Client: The target is glucosamine/galactosamine-6-phosphate isomerase domain-containing protein.

Target sequence: MFHLDEYIDIHETHPASFRKYLRERLINKVPLENFYLIKGDVEEPEAECERLGKIINEKEVDVTFVGIGENGHLAFNDPPANFETKKPYIVVELDEHCRRQQFGEGWFKSLNEVPYKAISMSINQIMKSKNIICTVPDSRKAQAVKDCLECDISVCHPASILRKHKNAFLFLDKNSAKLLKEYKFSC

Starting binder: MKIERPKKLSGGSGVYILDNKEDSFEGNEELISFIVEIMKEFFSTLKPEDLTDENLREYVRAQLELHSR

Structure prediction before any mutation:
């Protein structure tokens, strides 16, 4: 199992840490052979990207799970996303919209405590997965869903790239699908 | 990409609009079963002793919970 993304500069015990979530929900309960976690609190985030990149380059990823952000991002690849990099893991800057979304989810006490950078699996590395499982619930995602499915494939709508994947499964609910032209007319 | 509204989950890749009936994705046992079958099909080698169906379901449920926020 390869970790998708993690905040830079938070300890693995922080409530918002995706490593903490994975340790408590998966690693301690599911006997997988290997869990490759992102060390977001190391002194040199680029060296951590290189470390994970060397490991994942020698593996094939059978299934990757993703969501779509309110701005259309995959993992922490905010628009405009880098579709060109061949590095498997990259340091990314979180834009203000993304940081406000993360604060609104309730894991941070204030907006200024939300990290400004993260380590993310790159778009190209996500697209190398044999299968992509994408789940996007709730009405707050409806505009991003519309943009990613109905506009041209573009770095401005990062999740729009999923339309090029041969084995991508996008699961929406009625709330996240409500702005889609096809859904509105089917009701 | 083709948009689907299946009464029962089956078939290949695409966009699926689910009627969750107020359940979360991680609470949708039919969805979990569908994803588990995808994972089983694409594993190059299954390790029955290391990875039971229940462990796969727990893995999928946690992933859906994490990525459905």
């Amino acid at each position: 199992m390869f970790h998708l993304d993690e905040y830079i500069d938070i300890h693995e015990t922080h409530p918002a840490s995706f490593r903490k979530y994975l340790r408590e929900r998966l690693i301690n309960k599911v006997p997988l052979e290997n869990f490759y976690l992102i060390k977001g609190d190391v002194e040199e985030p680029e060296a951590e990207c290189e470390r994970l990149g060397k490991i994942i380059n020698e593996k094939e990823v059978d299934v990757t799970f993703v969501g779509i952000g309110e701005n259309g991002h995959l993992a922490f690849n905010d628009p405009p996303a880098n579709f060109e990099t061949k590095k498997p893991y990259i340091v990314v800057e979180l834009d203000e919209h993304c940081r406000r979304q993360q604060f609104g989810e309730g894991w941070f006490k204030s907006l200024n405590e939300v990290p400004y950078k993260a380590i993310s699996m790159s778009i190209n590395q996500i697209m190398k997965s044999k299968n992509i499982i994408c789940t996007v619930p709730d009405s707050r995602k409806a505009q991003a869903v519309k943009d990613c499915l109905e506009c041209d494939i573009s770095v401005c709508h990062p999740a729009s790239i999923l339309r090029k994947h041969k084995n991508a499964f996008l699961f929406l609910d009625k709330n996240s699908a409500k702005l889609l032209k096809e859904y509105k007319f089917s009701c | 990409m083709k948009i689907e509204r299946p009464k029962k989950l089956s078939g290949g890749s695409g966009v699926y609009i689910l009627d969750n009936k107020e359940d979360s994705f991680e609470g949708n046992e039919e969805l979990i079963s569908f994803i588990v079958e995808i994972m089983k099909e694409f594993f190059s080698t299954l390790k029955p002793e290391d990875l039971t169906d229940e462990n796969l379901r727990e893995y999928v449920r946690a992933q859906l919970e994490l990525h459905s926020r």

Consultant: All structures and outcomes here are computed predictions, with no binding measurements behind them.

Client: What does L64Y+E65A do to the starting binder?

Consultant: Both sit in the binder's second helix. L64 rests against target F65, while E65 hydrogen-bonds to target Y21 and forms a salt bridge with target R25. The variant ranks lower than the start. The tyrosine lies against target T135 and P137 instead of F65, and the alanine only grazes Y21. Losing a hydrophobic contact and losing the polar links could each explain the drop.

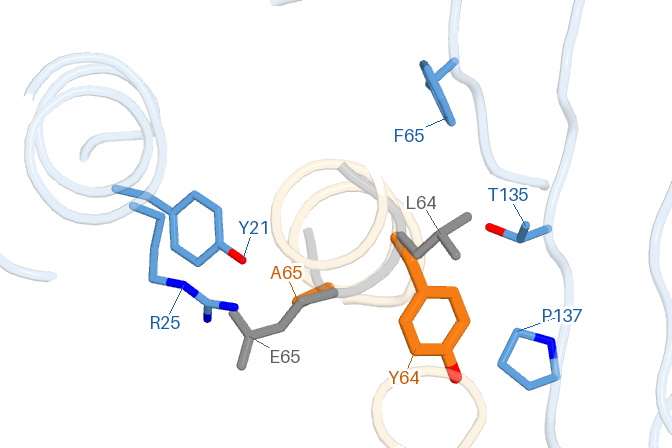
L64Y+E65A near target Y21, R25, F65, T135 and P137, with old side chains gray, new ones orange and target residues blue. These views use one predicted model apiece and draw its polar contacts as dashes; some don't hold up in repeat predictions, and the text doesn't count them.

Client: And Q63H+L64Q?

Consultant: These neighbors in the second helix both contact target F65. Predicted binding is much weaker. The histidine keeps F65 and adds target L26, but the glutamine at 64 merely brushes target T135. A polar amide is probably a poor substitute for leucine beside an aromatic ring, though the histidine may share the blame.

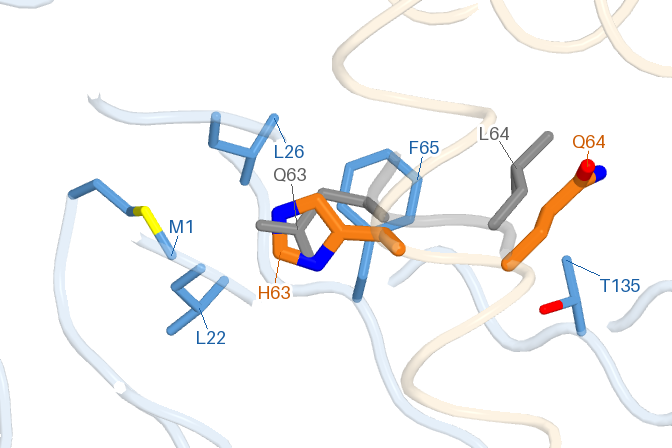
Q63H+L64Q with target L22, L26, F65 and T135.

Client: What about N55D+L64R?

Consultant: N55, earlier in that helix, touches target P31, and L64 has its contact with target F65. This pair is predicted to be very harmful. The aspartate still touches P31, while the arginine lies against target T135. Every replacement of L64 so far gives up F65, which suggests that the leucine matters, although none is tested alone.

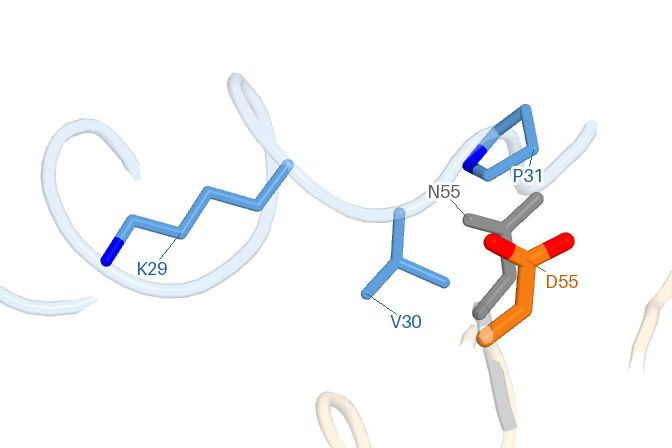
N55D with target K29, V30 and P31.

Client: How does R5P+I17L+Y59F fare?

Consultant: R5, in the binder's first strand, contacts target Y183 and hydrogen-bonds to target S186. I17, in the second strand, meets target L172, A177 and Y183. Y59, in the second helix, sits among target M1, L26, L32 and F65.

The variant underperforms in silico. The proline has no lasting hold on the target. The leucine trades A177 for target D173 and F185, and the phenylalanine keeps the tyrosine's partners and adds target V30. Losing the arginine's contacts is a plausible cause, especially as proline also fits poorly in most strands.

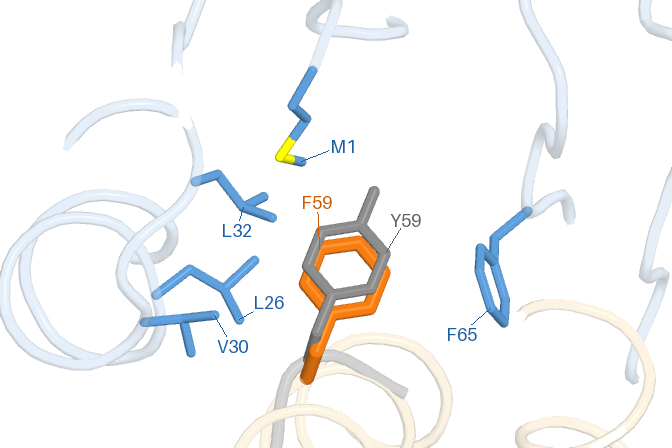
Y59F with target M1, L26, V30, L32 and F65.

Client: What happens with M1W+Q63Y?

Consultant: The binder's own M1 only skims target R163, and Q63 lies against target F65. The variant is predicted to bind worse. Yet both rings gain partners: the tryptophan reaches target L149, L162, R163, A168 and L170, and the tyrosine adds target M1, L22 and L26. Meanwhile, binder E65 loses its hold on target Y21, so the added bulk may disturb how the second helix sits.

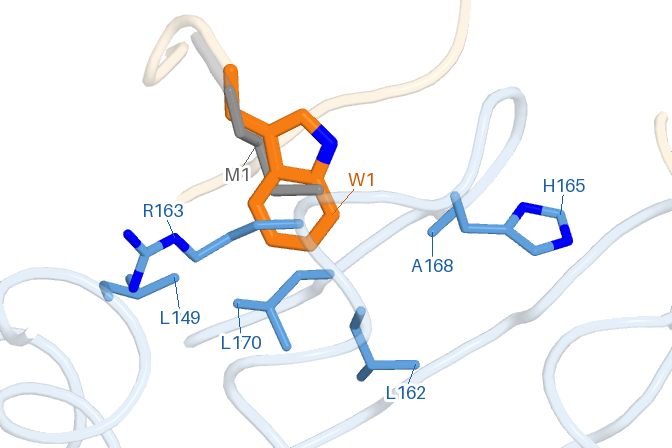
M1W with target L149, L162, R163, A168 and L170.

Client: What do the predictions say about I35V+F42S?

Consultant: Both are in the first helix, where I35 contacts target F65, I133 and F171, and F42 lies against target N131. This variant outperforms the start in silico and becomes the running best. The valine keeps F65 and I133, and the serine sits lightly by target D62, K130 and N131. A small polar residue may suit that polar patch better than a phenyl ring, but the gain could come from either edit.

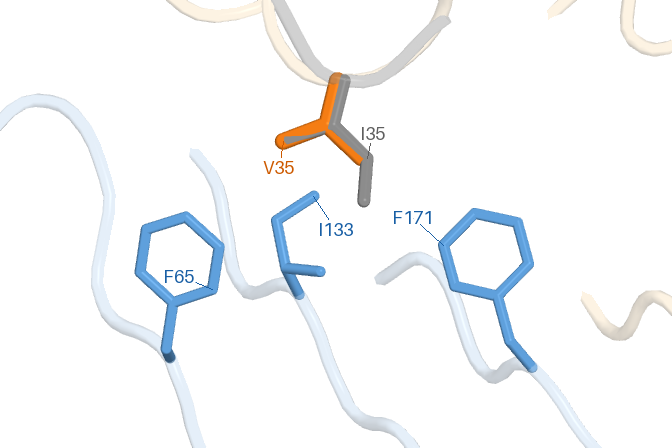
I35V with target F65, I133 and F171.

Client: Building on that, what about L46I+K47R?

Consultant: They lie in the loop between the helices, and neither holds a stable target contact. The pair is predicted to be harmless, ranking about level with the running best, and is not kept. The new residues also stay clear of the target, as might be expected of such conservative swaps.

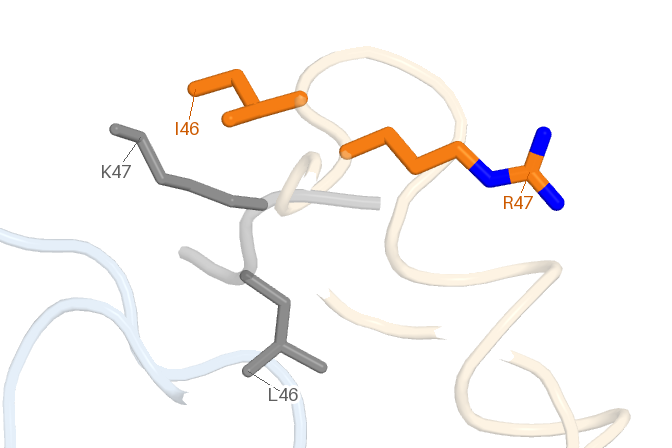
L46I+K47R, with the old binder overlaid on the new pose and no target residue near enough to draw.

Client: And Y16W+Q63F+E65L?

Consultant: Y16, in the second strand, makes backbone hydrogen bonds with target L170 and L172 and leans on target F171. Q63 contacts target F65, and E65 links to target Y21 and R25.

Predicted binding is weaker than for the running best. The tryptophan keeps the strand pairing and adds target F169. The phenylalanine adds target M1, L22 and L26, but neighboring binder L64 loses F65. The leucine at 65 touches Y21 and can make neither the hydrogen bond nor the salt bridge. Those losses along the helix probably outweigh the new contacts.

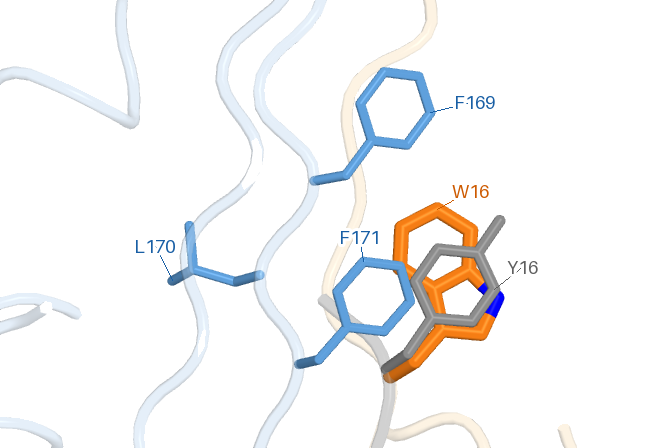
Y16W with target F169, L170 and F171.

Client: What comes of M1R+D19S?

Consultant: In the running best, binder M1 rests on target R163 and A168, while D19, just past the second strand, makes no persistent contact. The variant ranks far lower. Neither new residue engages the target. An arginine could be repelled by R163, and the aspartate may support the binder's own loop, but the contacts do not explain so large a drop.

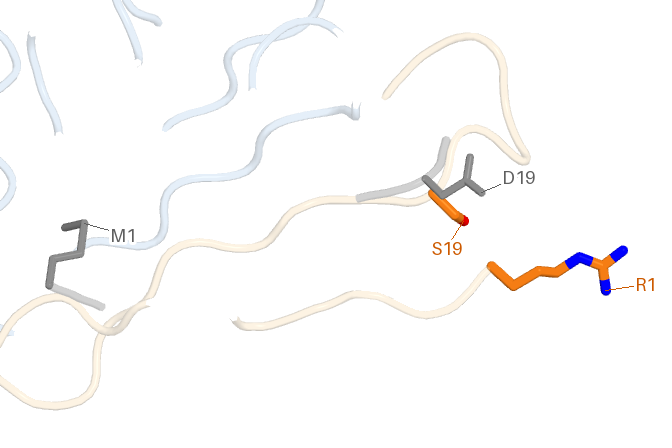
M1R+D19S, with the old binder overlaid on the new pose and no target residue within drawing range.

Client: How about P6I+L51K+H67N?

Consultant: P6, in the first strand, has no regular target partner. L51, in the loop between the helices, touches target L32. H67, near the end of the second helix, contacts target L4, F65 and V66 and hydrogen-bonds to the backbone of F65.

The combination is predicted to bind better, and all three edits enter the running best. The isoleucine reaches target Y183, and binder K7 beside it gains a salt bridge with target E182. The asparagine hydrogen-bonds to target T135 and the backbone of V66, while the lysine at 51 lets go of L32. A better anchored strand and a compact amide suited to those polar groups could both contribute.

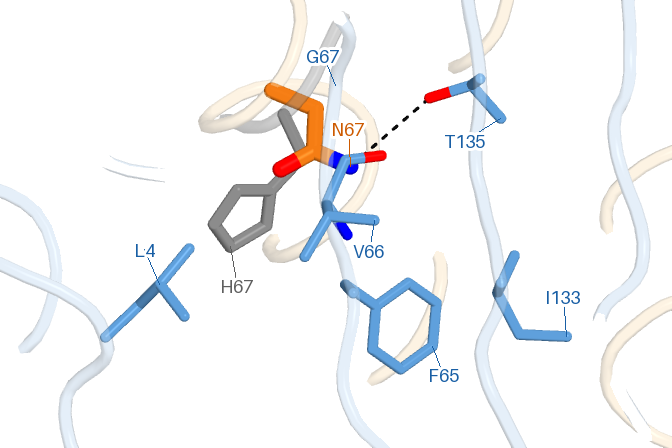
H67N with target L4, F65, V66 and T135.

Client: What is the effect of S44N+D50V?

Consultant: Both belong to the loop between the helices. S44 hydrogen-bonds to target D62 through both its backbone and its side chain, and D50 touches target P31. The variant underperforms badly in silico. The asparagine loses D62, the valine shifts to target L32, and binder T45 loses its contacts with target M1, L32 and E33. The loop seems to slip, perhaps because the small serine pins it in place.

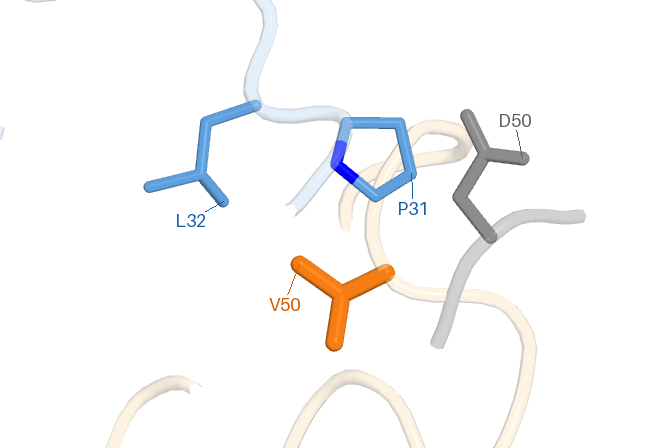
D50V with target P31 and L32.

Client: And G12N+Q63M?

Consultant: G12, just before the second strand, shares a backbone hydrogen bond with target K166, and Q63 still lies against target F65. Predicted binding is stronger, so this becomes the running best. The asparagine keeps the backbone bond and adds a hydrogen bond to target N167. The methionine stays on F65, and its flexible, nonpolar chain may fit there more easily than the rings tried earlier. The two effects cannot be separated.

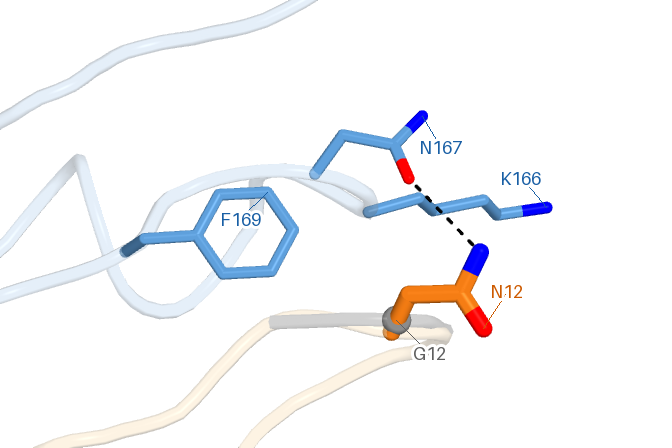
G12N with target K166, N167 and F169.

Client: What does S13T+D19G+R69N do?

Consultant: S13, in the second strand, hydrogen-bonds to the target backbone from H165 through A168. D19 just brushes target K174. R69, at the binder's tail, contacts target F18 and W107 and hydrogen-bonds to the backbone of target A16.

These edits are predicted to be harmful. The threonine retains most of the serine's bonds, the glycine stays off the target, and the asparagine only grazes target E105. Losing the arginine's contacts is a likely cost, and glycine may also loosen the loop.

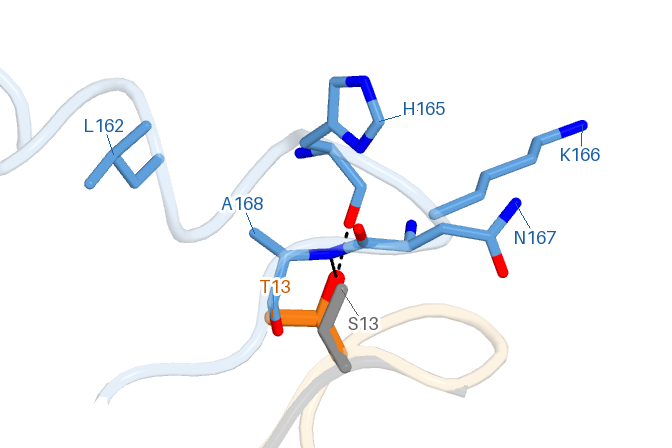
S13T with target H165, K166, N167 and A168.

Client: What about L18F+T45A?

Consultant: L18, in the second strand, leans on target F171 and pairs its backbone with target L172. T45, in the loop between the helices, touches target M1 and L32 and pairs its backbone with target E33. The variant ranks below the running best. The backbone bonds survive and the phenylalanine keeps F171, but the alanine loses M1 and L32. The threonine side chain probably helps seat the loop, though the larger ring at 18 could also cost something.

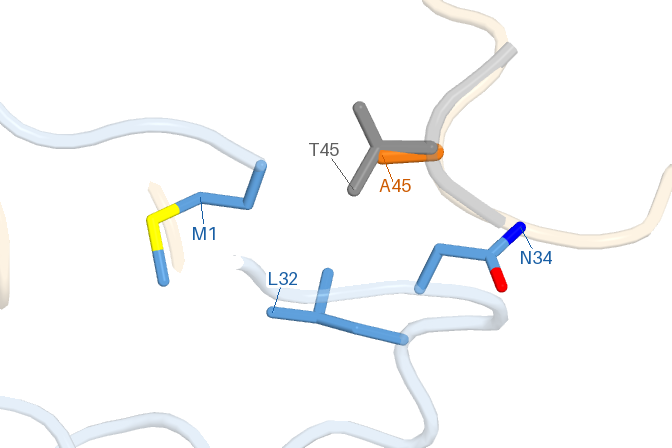
T45A with target M1, L32 and N34.

Client: How does L9E+A62V+R69W compare?

Consultant: L9, in the first strand, lightly touches target R163 and L170. A62, in the second helix, contacts target R25 and L26, and its backbone hydrogen-bonds to target Y21. R69 holds target A16, F18 and W107.

The variant is predicted to bind worse. The glutamate only skims R163. The valine adds contact with Y21, but binder E58 loses its salt bridge to R25, possibly through crowding. The tryptophan lies against F18, Y21 and W107 without the bond to A16. Again, added bulk does not seem to repay lost polar links.

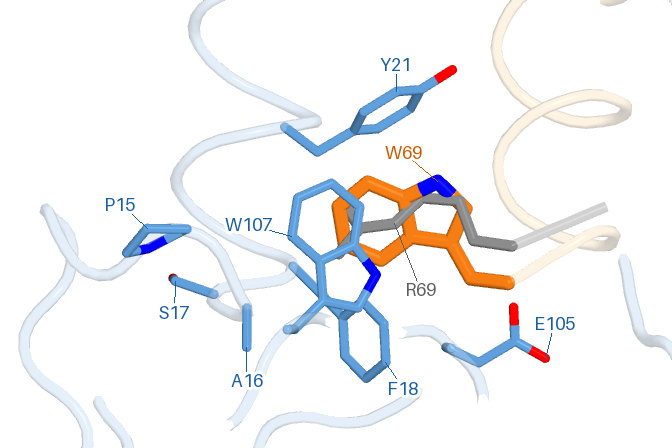
R69W with target A16, F18, Y21 and W107.

Client: Which design is best overall?

Consultant: The one carrying P6I+G12N+I35V+F42S+L51K+Q63M+H67N. It ranks far higher than the start, and its interface is predicted with confidence.

Final binder: MKIERIKKLSGNSGVYILDNKEDSFEGNEELISFVVEIMKESFSTLKPEDKTDENLREYVRAMLELNSR

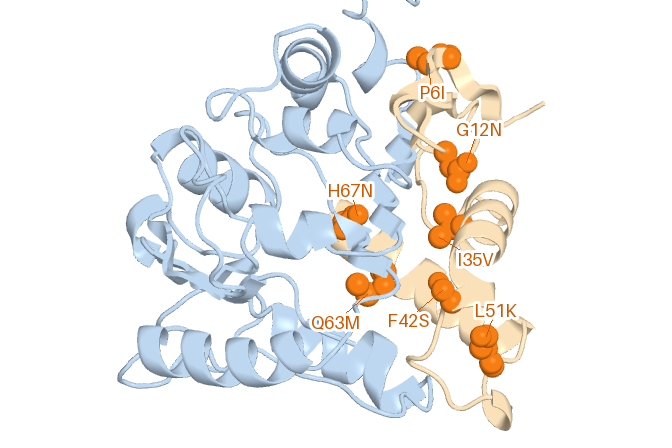
The whole final complex, with the target pale blue, the binder pale orange and side chains that differ from the start as orange spheres.

Client: So what does this target want from a binder?

Consultant: The predictions favor a strand, around binder positions 12 to 18, paired with the target backbone from K166 to L172. Polar N12 and S13 secure one end, while binder V15, Y16, L18, F25, L31 and F34 cover the hydrophobic surface around target L170, F171 and L172. Binder I6 and I17 lie against target Y183.

They also favor nonpolar side chains around target F65, supplied by binder V35, M39, Y59, V60, M63 and L64. Polar anchors surround that core: binder E58 and E65 on target R25, E65 also on Y21, N67 on V66 and T135, and R69 on A16. Small hydroxyl residues suit the connecting loop, with binder S44 at target D62 and T45 by target L32 and E33.

Variants rank lower when they replace binder L64, put a ring at 63, or give up S44, T45, E65 or R69, and also when they change M1 or D19. Since edits always come in groups, these cautions are inferences, but the pattern favors keeping the anchors over adding bulk for extra contact.